Student: What surface of the target does this binder cover?

Tutor: A patch of helices and loops, mixing aliphatic, aromatic and charged side chains, on a cytochrome b5 heme-binding domain-containing protein from Monosporascus. All structures and binding changes here are computed predictions, unconfirmed by measurement.

Student: The target sequence is: MDYVEQRMHQEVAKAPTEYTGLITPLNLILVAITLYTTYLLYKPSPPAQLPREPPAVVFRTFTPRSLLPYNGTGGMPVYLAVRGRVFDVSAGRNFYGPGGPYENFAGRDASRGLALHSFDEEVLTKDLDGPLDTLSDLDDEAMDSLRGWEERFDSKYLVVGRLVAEGEA

The starting minibinder, 67 residues long, is: SLKEEIRRAFKKAMLEFAMDFLDFLDEAGLSEETKDALQKFMPGEYKKVMEKFNKELFELFFKLFGQ

Predicted complex (target, then binder):
């Protein structure tokens, strides 16, 4: 690994730049993520588990407009929606709240972004008064990814309501 | 395209790593002060990695694996 990294740097840059492949924390994180991604590609899918009863919670109905304030500003909790379910992700606010790497999801429907692994503004709802994103254009791979993310959020965060189009509340 | 697939895989890995990090903090038996410090520190590192990938490392990865 280190020998190959040093060789690539020498061939690409010709500059008199000092690089040490093991001392750069960002390179170590990138290598770790690459190896982890390879591991996930070879990991077999676990078998389906028995359904469990959810805890009793007071479900609220949100619209895209009423969900927006739950973005972690002004002492507000951080909520986001995945496949019509609204999750309280405040425990992860340093990632999903203001200043975090995923702050664009705060107070928003994150479904398309999670399915496509995109944080761009383009994947977020543009018309808060219009219909919800149907996701009908997504292929099976993207929908499988989204279902996996929904299960992951459900395993870690509390569902606090459902998301409906404005006027259906 | 291959460029879009590489970007997608990287972003997926970053999201999964973030969740695994939060799971680790819940399971590791660390003090609340240590958990709080790590949760405040790691999001900044994630941003730096994403910026570096988009600006500096993506083209290198594409040259190595794409063409």
């Amino acid at each position: 690994m280190d020998y190959v990294e040093q060789r690539m740097h020498q061939e690409v840059a010709k500059a008199p730049t000092e690089y040490t492949g093991l001392i750069t924390p960002l390179n170590l994180i990138l290598v770790a993520i690459t190896l982890y991604t390879t591991y996930l590609l070879y990991k077999p899918s676990p078998p389906a588990q028995l359904p469990r009863e959810p805890p009793a919670v007071v479900f609220r109905t949100f619209t895209p407009r009423s969900l927006l304030p739950y973005n972690g500003t002004g002492g507000m909790p951080v909520y986001l929606a995945v496949r019509g379910r609204v999750f309280d992700v405040s425990a992860g606010r340093n990632f999903y709240g203001p200043g975090g790497p995923y702050e664009n999801f705060a107070g928003r429907d994150a479904s398309r972004g999670l399915a496509l692994h995109s944080f761009d503004e383009e994947v977020l709802t543009k018309d808060l008064d219009g219909p919800l994103d149907t996701l009908s254009d997504l292929d099976d791979e993207a929908m499988d990814s989204l279902r996996g993310w929904e299960e992951r959020f459900d395993s870690k965060y509390l569902v606090v309501g459902r998301l409906v189009a404005e006027g259906e509340a | 395209s291959l460029k879009e697939e590489i970007r997608r895989a990287f972003k997926k890995a970053m999201l999964e790593f973030a969740m695994d990090f939060l799971d680790f903090l819940d399971e590791a038996g660390l003090s609340e002060e240590t958990k709080d410090a790590l949760q405040k520190f790691m999001p900044g590192e994630y941003k730096k990695v994403m910026e570096k990938f988009n600006k500096e490392l993506f083209e290198l990865f594409f040259k190595l694996f794409g063409q």

Each step makes one or more swaps in the parent, the best binder so far. How do you rate Leu22 to Val in helix 1 together with Tyr46 to Val in helix 2?

Tutor: Most likely harmful, by prediction, so the start remains the parent. Valine is smaller than either residue and less suited to helices, but neither design has a reliable pose, and I cannot divide the blame.

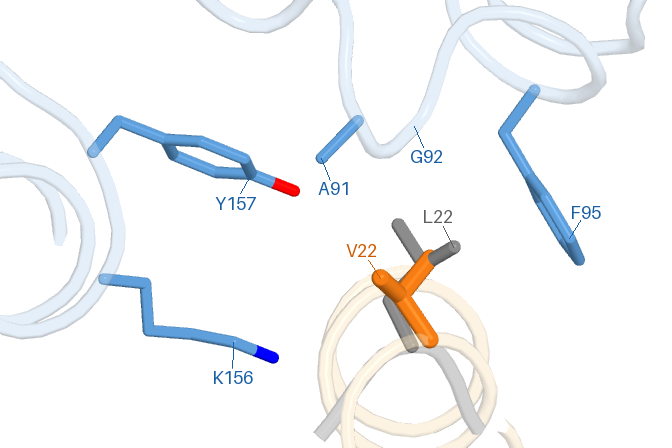
Leu22 to Val, with the old side chain gray, the new one orange, and target Ala91, Gly92, Phe95, Lys156 and Tyr157 blue. Only one of the repeated predictions is pictured each time, with dashes for its possible hydrogen bonds; some don't hold up in repeat predictions, and the text doesn't count them.

Student: Does Met14 to Phe, in helix 1, reduce affinity?

Tutor: Yes, predicted affinity decreases, and methionine stays. A rigid ring may be harder to accommodate than a flexible chain, though the binder's placement is too uncertain to tell.

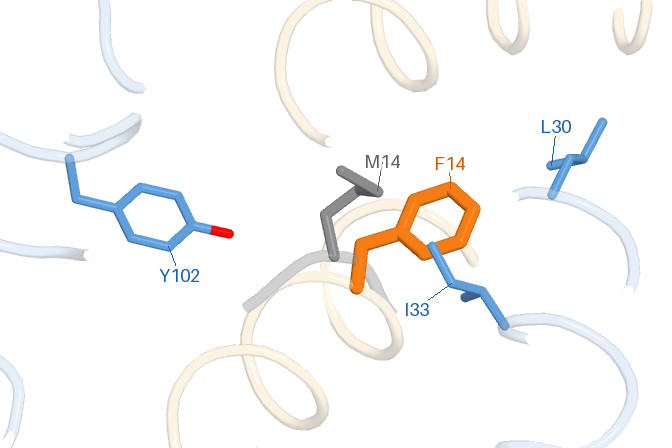
Met14 to Phe, with target Leu30, Ile33 and Tyr102.

Student: Does Glu16 to Asn, in the same helix, leave binding intact?

Tutor: No, it is expected to impair binding and is dropped. Asparagine is shorter, uncharged and a poorer helix former, but there are no dependable contacts to say which matters.

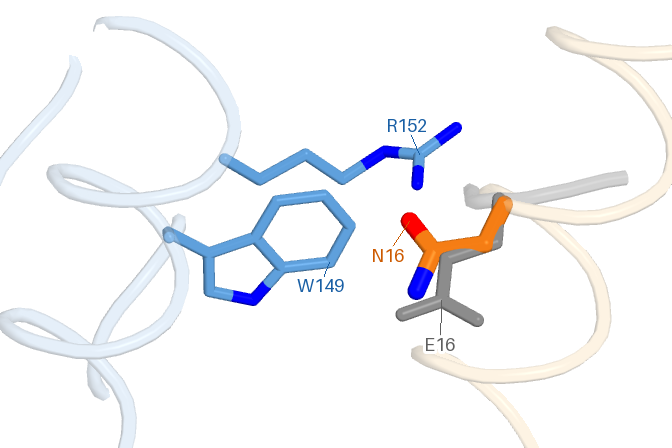
Glu16 to Asn, old binder overlaid on the new pose, with target Trp149 and Arg152.

Student: What does Asp26 to Phe do to the strength of the complex?

Tutor: It weakens the modelled complex, so aspartate stays. A small acid on helix 1 becomes a large nonpolar ring. With both poses in doubt, the cause remains open.

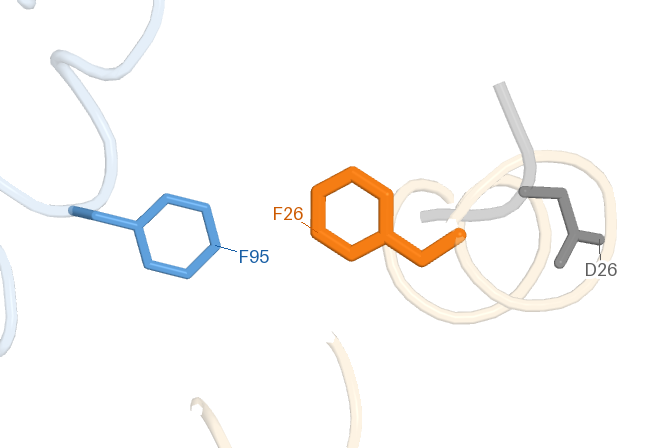
Asp26 to Phe, old binder overlaid on the new pose, with target Phe95.

Student: Would Tyr46 to Glu help or hurt the interaction?

Tutor: In this parent it is predicted to hurt, and it is not kept. Helix 2 trades an aromatic ring for a negative charge, but I cannot place either side chain with confidence.

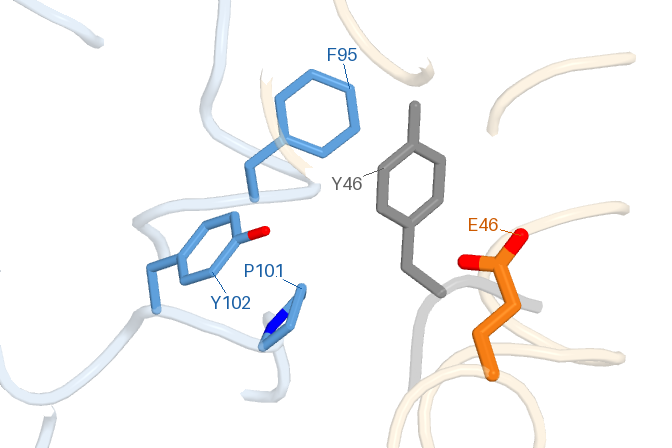
Tyr46 to Glu, with target Phe95, Pro101 and Tyr102.

Student: Is binding diminished in the Phe17 to Arg variant?

Tutor: Yes, computed binding is diminished, and the parent stands. Losing a hydrophobic side chain from helix 1 could be the cost, although no trustworthy pose supports that guess.

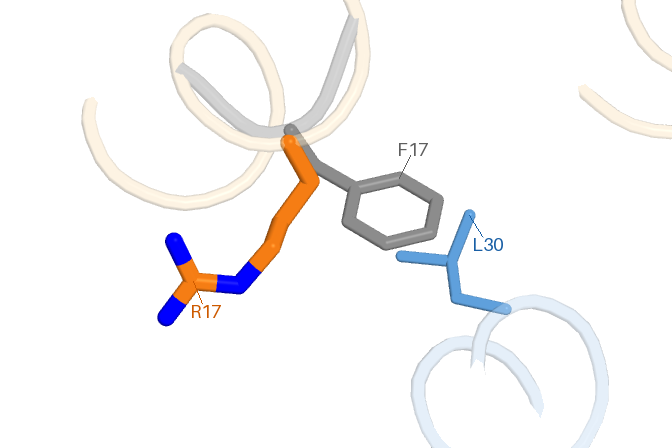
Phe17 to Arg, old binder overlaid on the new pose, with target Leu30.

Student: How do you rate Leu22 to Ala?

Tutor: The prediction is that it harms binding, so leucine remains. Alanine suits helices, which suggests that lost nonpolar bulk is the trouble, but the binding geometry is unresolved.

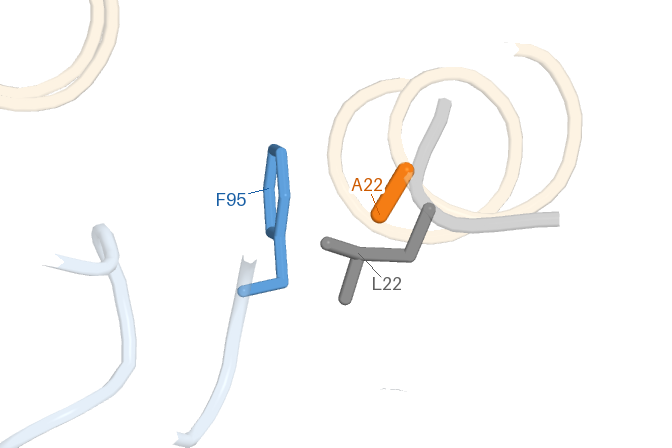
Leu22 to Ala, old binder overlaid on the new pose, with target Phe95.

Student: Does Phe17 to Gln lower affinity?

Tutor: Yes, modelled affinity falls, and the swap is set aside. Neutral glutamine and charged arginine both lose here, so I infer a preference for a nonpolar side chain, without reliable contacts to confirm it.

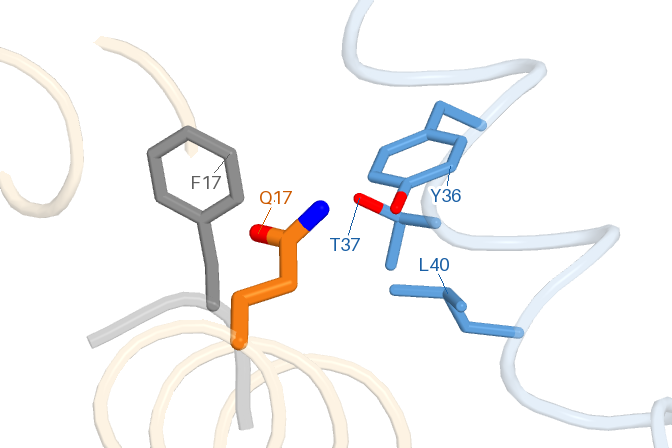
Phe17 to Gln, with target Tyr36, Thr37 and Leu40.

Student: Does Pro43 to Ala, in helix 2, leave binding intact?

Tutor: Yes, and it improves predicted binding greatly, making this the new parent. The proline design has no settled pose, whereas Ala43 rests against target Asn94 and Phe95. Proline lacks the backbone amide hydrogen that helices use for hydrogen bonding, so replacing it probably lets helix 2 form properly and sit against the target.

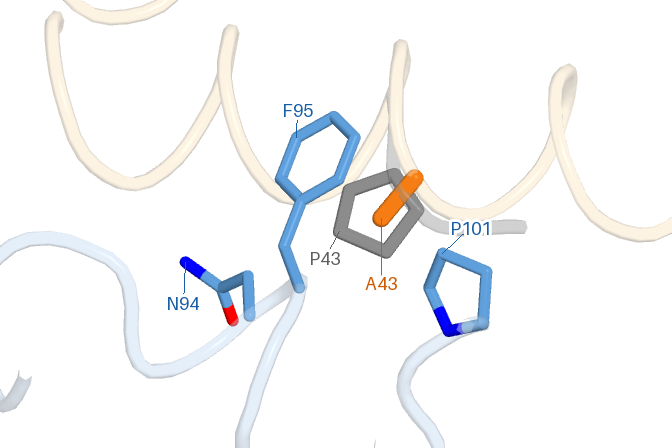
Pro43 to Ala, old binder overlaid on the new pose, with target Asn94, Phe95 and Pro101.

Student: What does Lys11 to Asn, in helix 1, do to the strength of the complex?

Tutor: It is predicted to strengthen it, and Asn11 joins Ala43 in the parent. Lysine lies against target Phe119. Asparagine keeps that contact, touches target His117 too, and hydrogen bonds to the His117 backbone. A short amide seems well matched to the exposed backbone of this loop.

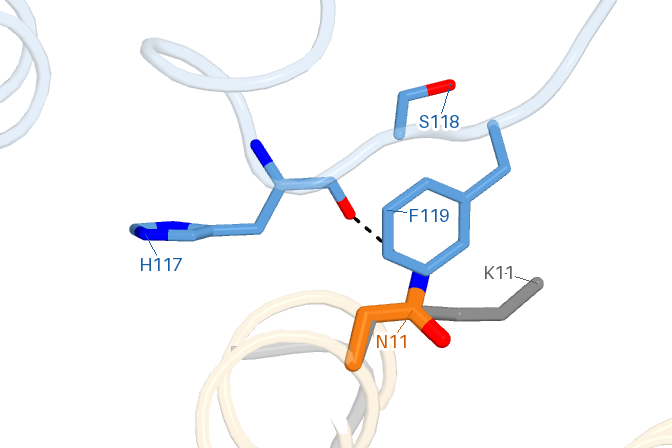
Lys11 to Asn, old binder overlaid on the new pose, with target His117, Ser118 and Phe119.

Student: Would Asp20 to Glu in helix 1, combined with Tyr46 to Glu in helix 2, help or hurt?

Tutor: Help, according to the prediction, and both are carried forward. Either acid at position 20 forms a salt bridge with target Arg152. Tyr46 leans on target Phe95 and Pro101, while Glu46 keeps Phe95, gives up Pro101 and hydrogen bonds to target Tyr102. Elsewhere, binder Met14 gains a backbone hydrogen bond to Tyr102, binder Phe17 meets target Ile33, and binder Lys47 forms a salt bridge with target Glu103.

The pair alone cannot tell us which swap earns the credit. Tyr46 to Glu loses in the starting design, so its effect apparently depends on the surrounding sequence.

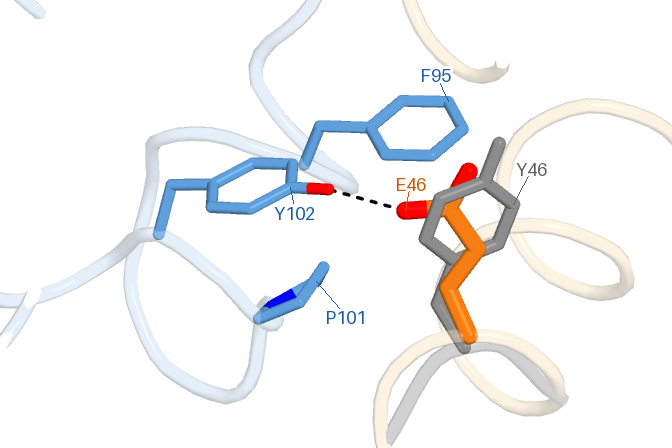
Tyr46 to Glu, old binder overlaid on the new pose, with target Phe95, Pro101 and Tyr102.

Student: Is binding diminished with Phe17 to Met?

Tutor: No, computed binding is about the same, and the parent keeps phenylalanine. Both side chains contact target Ile33. Alongside the arginine and glutamine results in the starting design, this suggests that hydrophobic character matters more here than a ring.

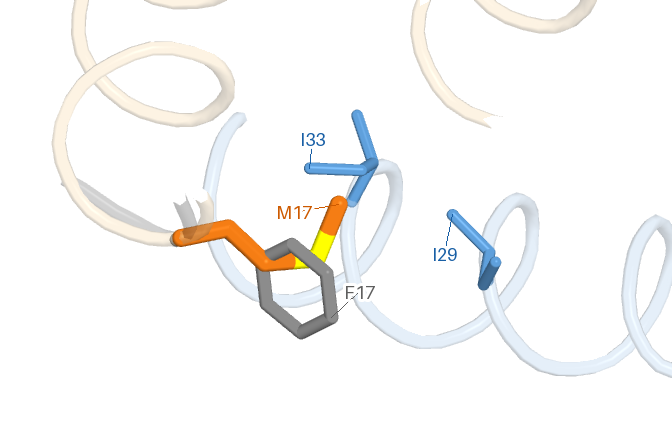
Phe17 to Met, with target Ile29 and Ile33.

Student: How do you rate changing Glu20 to Asp?

Tutor: Most likely neutral for predicted binding, so Glu20 stays. The salt bridge to target Arg152 survives with the shorter acid. Since this undoes half of the paired step at no clear cost, Glu46 probably accounts for that gain.

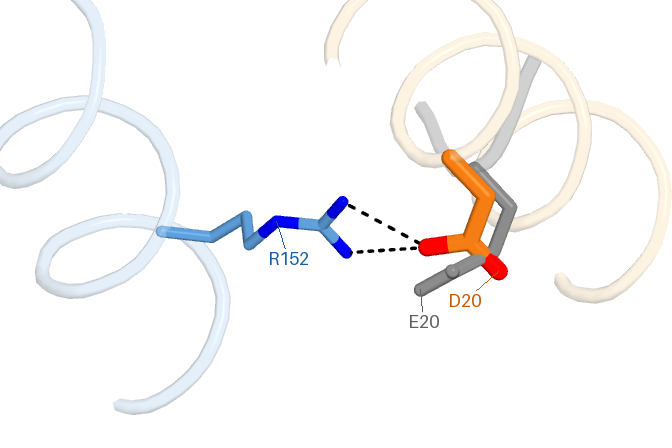
Glu20 to Asp, with target Arg152.

Student: Does Met14 to Val reduce affinity?

Tutor: No, modelled affinity seems steady, and the parent is unchanged. Valine retains methionine's contact with target Ile33 and its backbone hydrogen bond to target Tyr102. It also reaches target Phe119, while binder Lys47 loses touch with target Pro101. Those differences may offset each other.

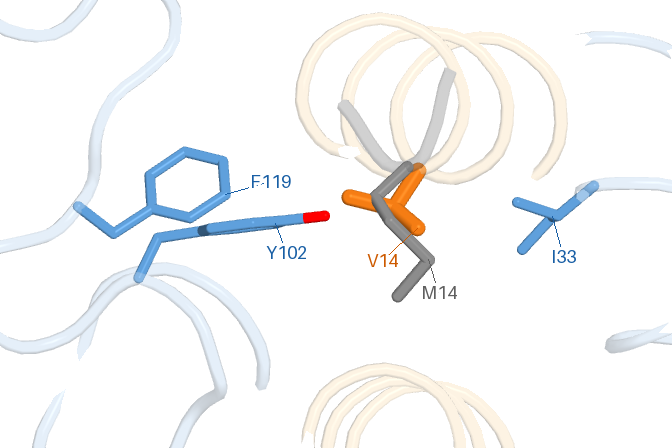
Met14 to Val, with target Ile33, Tyr102 and Phe119.

Student: Does Ala43 to Leu leave binding intact?

Tutor: No, it severely impairs predicted binding, and alanine stays. Leucine still touches target Asn94 and Phe95, and adds Pro101. However, binder Gln39 loses its hydrogen bond to the backbone of target Ala91 and its contact with target Gly92, and binder Leu15 loses its backbone hydrogen bond to target Tyr102. The larger side chain probably wedges apart surfaces that need to lie close, so a local contact comes at the expense of others.

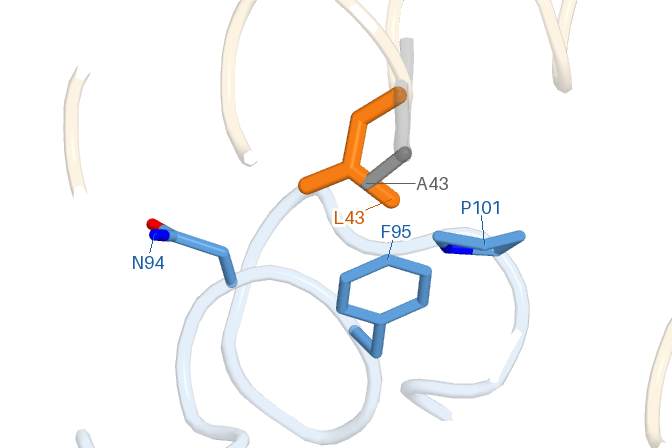
Ala43 to Leu, with target Asn94, Phe95 and Pro101.

Student: What does Met19 to Val, in helix 1, do to the strength of the complex?

Tutor: Nothing notable is predicted, and methionine is retained. Met19 lies against target Arg152 and Tyr157, with a backbone hydrogen bond to Arg152. Valine keeps only the packing against Arg152. The contacts do not explain why those losses cost so little.

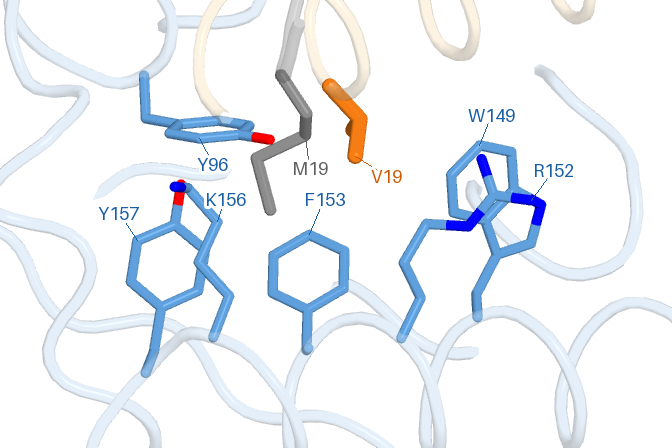
Met19 to Val, with target Tyr96, Trp149, Arg152, Phe153, Lys156 and Tyr157.

Student: Which design is best overall?

Tutor: The one carrying Pro43 to Ala, Lys11 to Asn, Asp20 to Glu and Tyr46 to Glu. It is predicted to bind far better than the start, with a confidently modelled interface. Its sequence is: SLKEEIRRAFNKAMLEFAMEFLDFLDEAGLSEETKDALQKFMAGEEKKVMEKFNKELFELFFKLFGQ

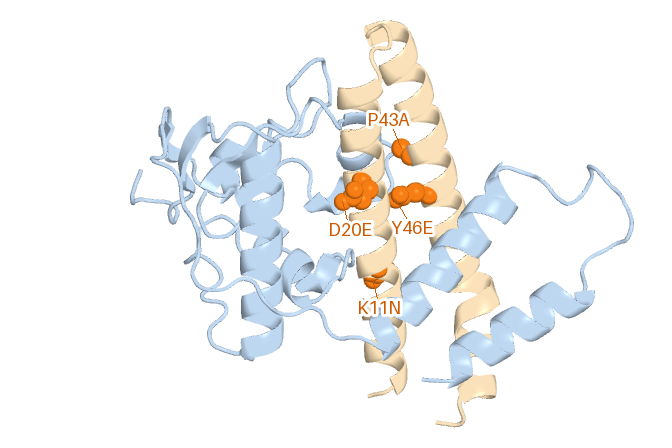
The whole final complex, with the target pale blue, the binder pale orange, and side chains that differ from the start as orange spheres.

Student: So what does this target want from a binder?

Tutor: The predictions favor, above all, a small, helix-friendly residue at binder position 43, against target Asn94 and Phe95. Nearby, binder Gln39 hydrogen bonds to the target backbone. They also favor well-placed polar groups: asparagine at 11 for the backbone of target His117 and, with Ala43 and Asn11 present, probably glutamate at 46 for target Tyr102.

Helix 1 supplies much of the modelled nonpolar contact, with Met14 and Phe17 on target Ile33, Leu15 among target Tyr102, Phe119 and Trp149, and Leu22 on target Phe95. Its acids at 20, 23 and 26 pair with the basic patch of target Arg152 and Lys156, and its Glu16 hydrogen bonds to target Tyr36. Valine at 14 or 19, methionine at 17 and aspartate at 20 each appear tolerated.

The predictions argue most strongly against proline or a bulky residue such as leucine at 43. In the starting design, where the pose is uncertain, they also disfavor phenylalanine at 14 or 26, asparagine at 16, arginine or glutamine at 17, and trimming Leu22 to alanine.